User: What surface does this minibinder cover on its target, a bacterial cytokinin riboside 5'-monophosphate phosphoribohydrolase?

Target: MKKIAVYCGASKGNNDIYVKEAYELGKYMAEKGYELVFGAGSVGIMGAIQDGVLDHGGKAIGVMPKMLDEKEITSQKVSELILVDSMHERKNKMTELADAFVMAPGGAGSLEEFFEMYSWAQIGIHQKPIGVYNINGFFEPLQSLINHMIAEGFIDEKYRELAPLFDTKESLLEGLLNYQPLGVRTYD

Starting binder: HGPYARTPAGKRRLLELEAKIAPVVAQIGEVLAEVKREGLEPTDEQEERHSALFRELAELAVQYMAV

A model of the two together, with the target as the first chain:
């Protein structure tokens, strides 16, 4: 595991803790020798993770759709910028590059990208580690929704463990390293 | 969830969102079952449908989380 994709928002949220913990995650990744794969945004939680990585000698790889690159929000300090032709290609390229996937706080875009990875893992399309960085309890309502869908029979209970929530950067990275794909966990 | 989710209006809103989310999750399950039956190589059409369903799900989930 060398490259970690982080799906997250471009906003700061309503509490300084989101940006602070995002920065500390980026710093921790760099100190552990991990490289960041992300959406190449320069602000909010996304910018904070990038800054934590780059300030501490790490590599940050941005993947940006060409139609969005004309916005002044594109990071000018990524180690590598990969321009793609569509949002679909952005998802595919980030998936191809990453050895593991993390969701940090954000909006609909980061949820969409994470849910797709979670969904493909349910049937074994990929076996790469997945984790949710639950800064400030942001994802507690999401966990309630997933539990409800399992209780109503729309999601199989065995898939509950494919996307565990972690409250600290240390437990998150440890969880990714110890991740057991569904097919490996009980039977090939 | 914040304090609004504990009010009668907030609880009603959560139930409404759950009712909208359930059929989207069911359709995702259908796509996954198709892909699994067909050898775990999704077609371009299946990938597009999967992505469209997750865009819809993500928009509803954001509203759910904001209650």
């Amino acid at each position: 595991m060398k490259k970690i994709a982080v799906y997250c928002g471009a906003s700061k949220g309503n509490n300084d803790i989101y940006v602070k913990e995002a920065y500390e995650l980026g710093k921790y990744m760099a100190e552990k020798g991990y490289e960041l794969v992300f959406g190449a945004g320069s602000v909010g939680i996304m910018g904070a993770i990038q800054d934590g990585v780059l300030d501490h000698g790490g590599k940050a790889i941005g993947v940006m759709p060409k139609m969005l690159d004309e916005k002044e929000i594109t990071s000018q300090k990524v180690s590598e910028l990969i321009l793609v032709d569509s949002m679909h290609e952005r998802k595919n390229k980030m998936t191809e590059l990453a050895d593991a996937f993390v969701m940090a706080p954000g909006g609909a875009g980061s949820l969409e990208e994470f849910f797709e990875m979670y969904s493909w893992a349910q049937i074994g399309i990929h076996q790469k580690p997945i984790g949710v960085y639950n800064i400030n309890g942001f994802f507690e309502p999401l966990q309630s929704l997933i539990n409800h869908m399992i209780a109503e029979g729309f999601i199989d209970e065995k898939y509950r463990e494919l996307a565990p929530l972690f409250d600290t950067k240390e437990s998150l990275l440890e969880g990714l390293l110890n991740y057991q794909p569904l097919g490996v966990r009980t039977y090939d | 969830h914040g304090p609004y989710a504990r009010t009668p209006a907030g609880k009603r809103r959560l139930l409404e969102l759950e009712a909208k989310i359930a059929p989207v999750v069911a359709q995702i399950g259908e796509v996954l079952a198709e892909v699994k039956r067909e050898g775990l190589e999704p077609t371009d059409e299946q990938e597009e449908r999967h992505s469209a369903l997750f865009r819809e799900l993500a928009e509803l989930a954001v509203q759910y989380m904001a209650v």

Advisor: Its two helices lie across a mostly helical surface. One stretch of the target mixes nonpolar F115, W120 and I123 with acidic E112 and E116, while another presents P141, L145, H148, M149 and F154. All structures and outcomes here are predicted, and none is measured.

User: Is the mutation E47Y bad news for binding?

Advisor: No, predicted binding rises. On the binder's second helix, E47 only grazes target H88 and W120. Tyrosine rests against H88 and hydrogen-bonds to it, which probably outweighs the hydrogen bonds lost at binder H50 and S51. This variant becomes the template.

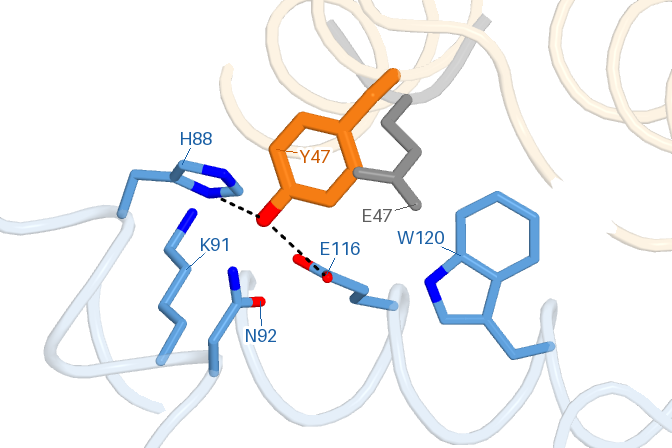
E47Y, with the old side chain gray, the new one orange, and target residues including H88 and W120 blue. The close-ups each come from a single predicted structure, whose polar contacts are dashed; the text follows the consensus of the predictions, so the two can differ.

User: If the E18T variant were made, would it lose grip on the target?

Advisor: Yes, its modelled grip loosens sharply. E18, on the first helix, both touches and hydrogen-bonds to target H148. The shorter threonine keeps the touch without the bond, and binder V25 and A26 lose target F154.

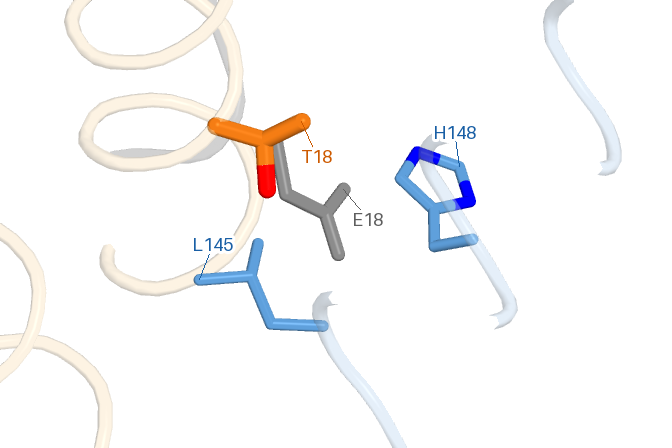
E18T beside target L145 and H148.

User: Does I21V improve binding, or is it a liability?

Advisor: Neither; it is predicted to be neutral. Valine is one carbon smaller but still reaches target L145 and M149 from the first helix. The template keeps I21.

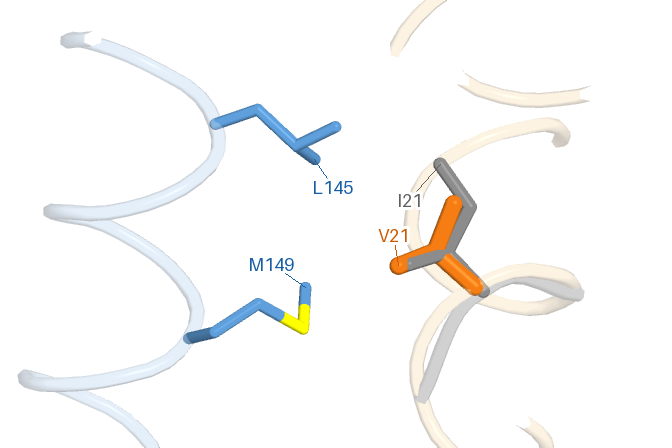
I21V with target L145 and M149.

User: After Y64L, does the binder attach better than before?

Advisor: No, it is expected to attach far less well. Both residues meet target L145 from the end of the second helix, but with leucine, binder H1, E18 and I21 lose contacts. The aromatic ring may help hold those residues in position.

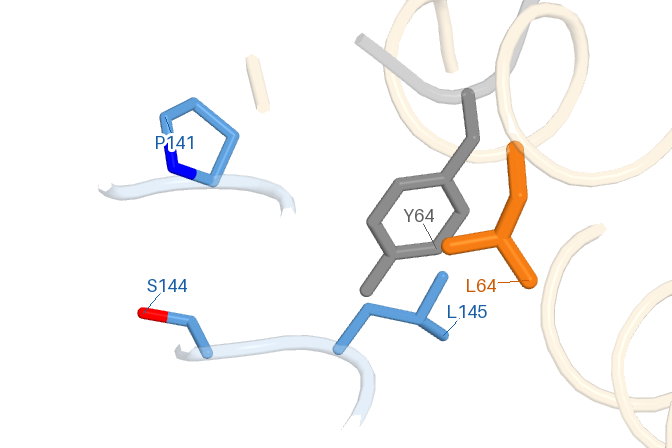
Y64L near target P141, S144 and L145.

User: Frankly, is E18M bad news?

Advisor: Yes, computed binding suffers badly. Methionine lies against target H148 but loses glutamate's hydrogen bond, and the first helix again gives up contacts with target F154. Length without a polar tip seems insufficient.

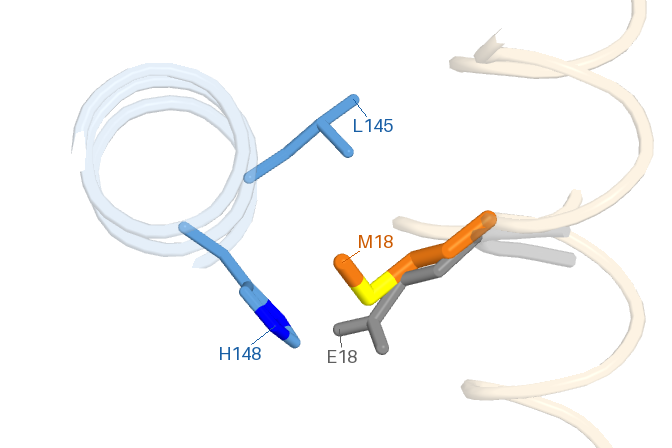
E18M beside target L145 and H148.

User: Would an E18D variant lose grip?

Advisor: Yes, its predicted grip is much looser. Aspartate retains the charge and the hydrogen bond to target H148, yet no longer nestles against it. The three replacements suggest that this position needs glutamate's reach and polar end together.

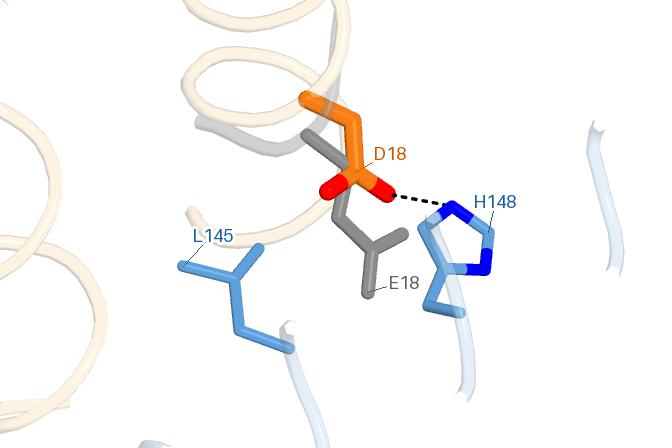
E18D beside target L145 and H148.

User: Is H1L an improvement or a liability?

Advisor: A liability, by prediction. At the binder's N-terminus, either residue touches target P141. Distant contacts shift, but they do not clearly explain the decline.

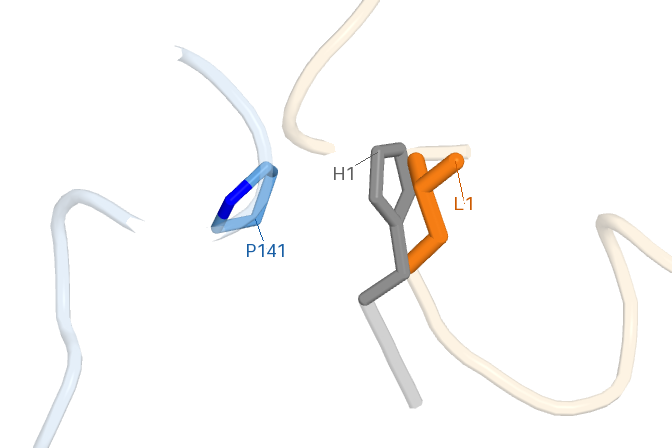
H1L next to target P141.

User: Does the binder attach better after A58L?

Advisor: No, modelled attachment is far weaker. A58, on the second helix, tucks among target A108, L111, E112 and F115. Leucine finds no stable contact, and binder H1, E18 and I21 lose partners too. The space is probably too tight for it, forcing the binder to shift.

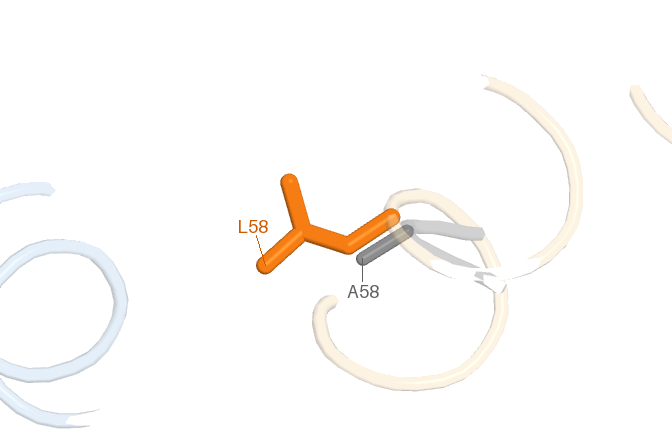
A58L, with the old binder overlaid on the new pose and no target residue near enough to draw.

User: Is Y47S bad news for binding?

Advisor: Yes, predicted binding suffers. Serine loses tyrosine's contact and hydrogen bond with target H88, presumably being too short. Binder H50 and S51 regain their hydrogen bonds, but that does not make up the difference, so Y47 stays.

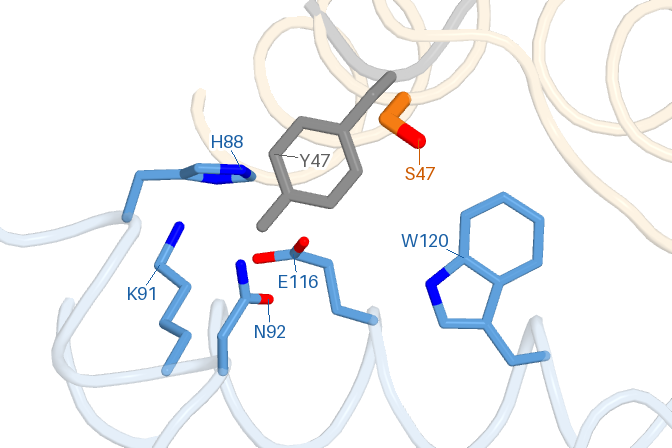
Y47S with target H88, E116 and W120.

User: If the L57G variant were made, would its grip loosen?

Advisor: Yes, that is the prediction. L57, on the second helix, leans on target F115, and glycine has no side chain to do so. Glycine may also destabilize the helix.

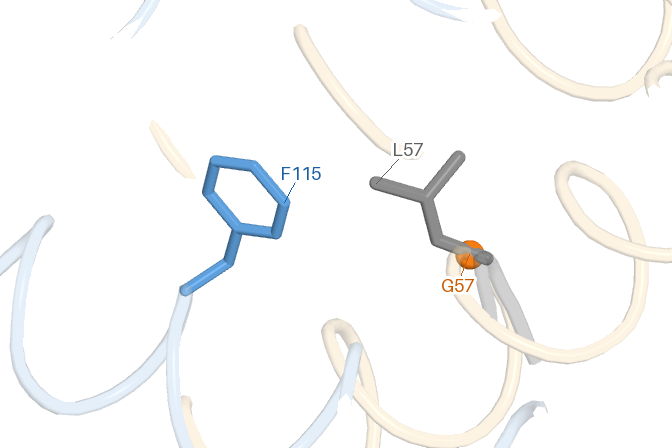
L57G opposite target F115.

User: Does R55Q help binding or hurt it?

Advisor: Neither, as computed. R55, on the second helix, forms a salt bridge with target E112, which glutamine merely brushes. The bridge apparently adds little, though the template keeps R55.

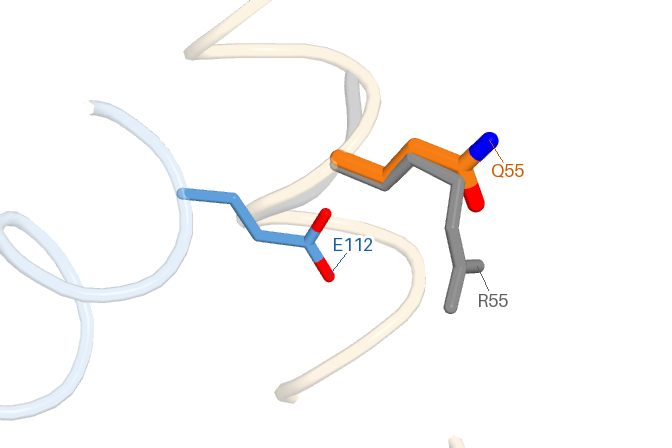
R55Q facing target E112.

User: With V35W, does the binder attach better?

Advisor: No, it is expected to attach about as before. On the first helix, valine contacts target W120 and I123, while tryptophan contacts I123 and I125. Binder L32 and P42 also lose W120, so the bulk seems only to trade contacts. V35 stays.

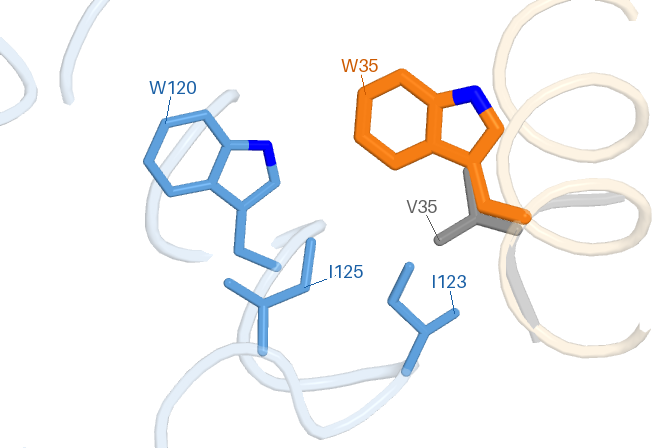
V35W among target W120, I123 and I125.

User: Plainly put, is F54L bad news?

Advisor: No, it is very good news: predicted binding rises greatly. In the middle of the second helix, phenylalanine presses on target F115, E116 and S119. Leucine keeps F115 and E116 but leaves S119, which now hydrogen-bonds to binder H50. Relief of crowding is a plausible reason. The template now carries F54L along with E47Y.

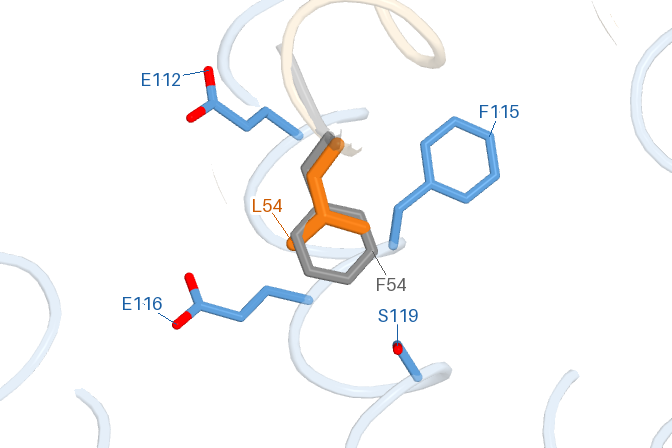
F54L with target E112, F115, E116 and S119.

User: Would R55Q on this new template lose grip?

Advisor: No, its modelled grip stays about the same. Glutamine lies against target E112 without the salt bridge, again suggesting that the charge pair is dispensable. The mutation is not carried forward.

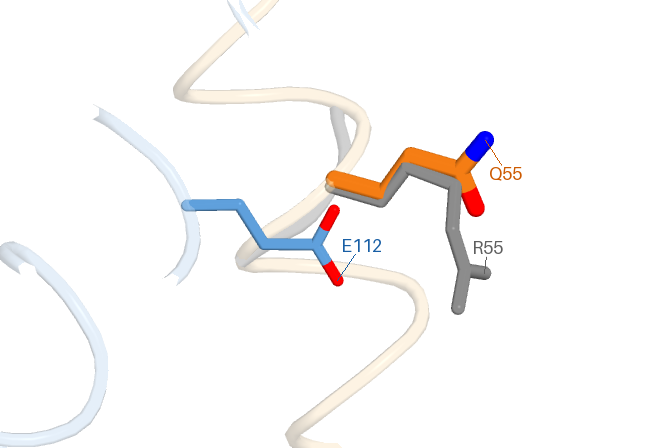
R55Q next to target E112.

User: Does A61Y improve binding, or is it a liability?

Advisor: It is a predicted liability. A61, on the second helix, touches target F115. Tyrosine adds target L111, P141, L142 and L145, plus a hydrogen bond to the L142 backbone. However, binder M65 loses target L111 and F139, and binder V25 loses M149, so the ring may gain its contacts by displacing useful ones.

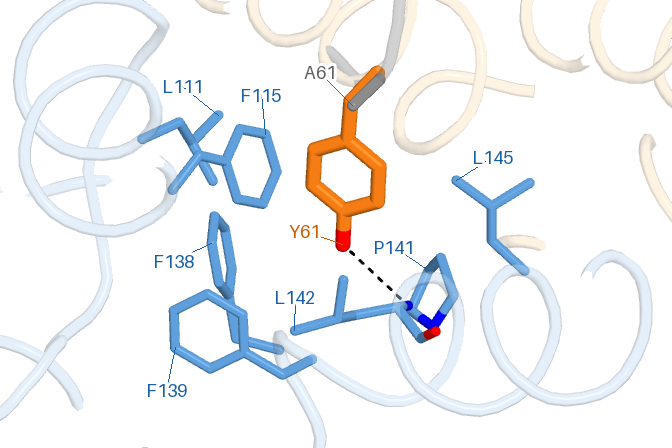
A61Y amid target L111, F115, P141, L142 and L145.

User: After L32S, is the binder better attached?

Advisor: No, computed attachment is about as before. L32, on the first helix, contacts target S119, W120, Q122 and I123. Serine keeps I123 and hydrogen-bonds to S119, perhaps offsetting the lost packing. The template retains L32.

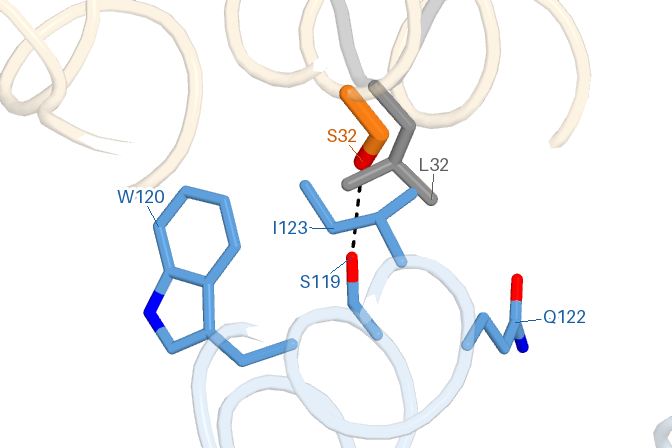
L32S with target S119, W120, Q122 and I123.

User: Is L54A bad news for binding?

Advisor: No, the prediction is neutral. Alanine keeps target E116 and loses F115, while nearby hydrogen bonds rearrange. That fits the idea that shedding phenylalanine's bulk matters more than leucine's own contacts. L54 stays.

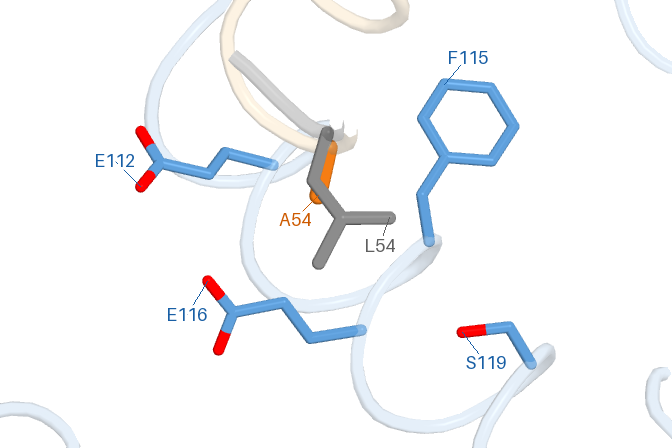
L54A with target E112, F115, E116 and S119.

User: If the L40K variant were made, would it lose grip?

Advisor: No, its expected grip hardly changes. L40, in the loop between the binder's helices, rests on target I123 and I125. Lysine makes no lasting contact, so this packing appears to contribute little. L40 is kept.

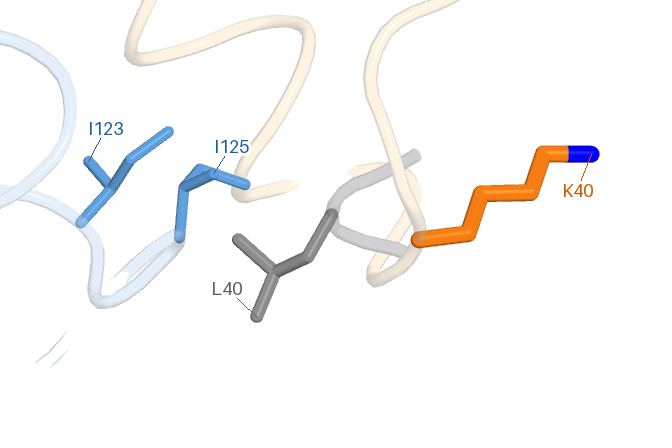
L40K near target I123 and I125.

User: Which design comes out best overall?

Advisor: The one carrying E47Y and F54L, which is predicted to bind far better than the start, with a confidently modelled interface.

Its sequence: HGPYARTPAGKRRLLELEAKIAPVVAQIGEVLAEVKREGLEPTDEQYERHSALLRELAELAVQYMAV

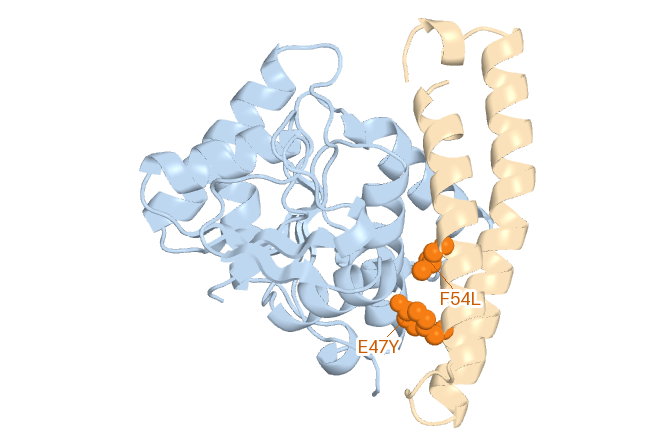
The whole complex, with the target pale blue, the binder pale orange, and the E47Y and F54L side chains as orange spheres.

User: What does this target want from a binder?

Advisor: The predictions favor a second helix that fits closely around target F115: leucine at binder position 57, alanine at 58 and 61, and leucine or alanine rather than phenylalanine at 54. Toward the ends of that helix, they favor tyrosine at 47, reaching target H88, and at 64, beside target L145. They also prefer glutamate at 18, facing target H148, and, for unclear reasons, histidine at 1.

Binder positions 21, 32, 35, 40 and 55 tolerate the replacements tried. The changes to avoid, by these predictions, are added bulk at 58 or 61, smaller side chains at 47, 57 or 64, and substitutes at 18 that sacrifice either glutamate's reach or its polar end.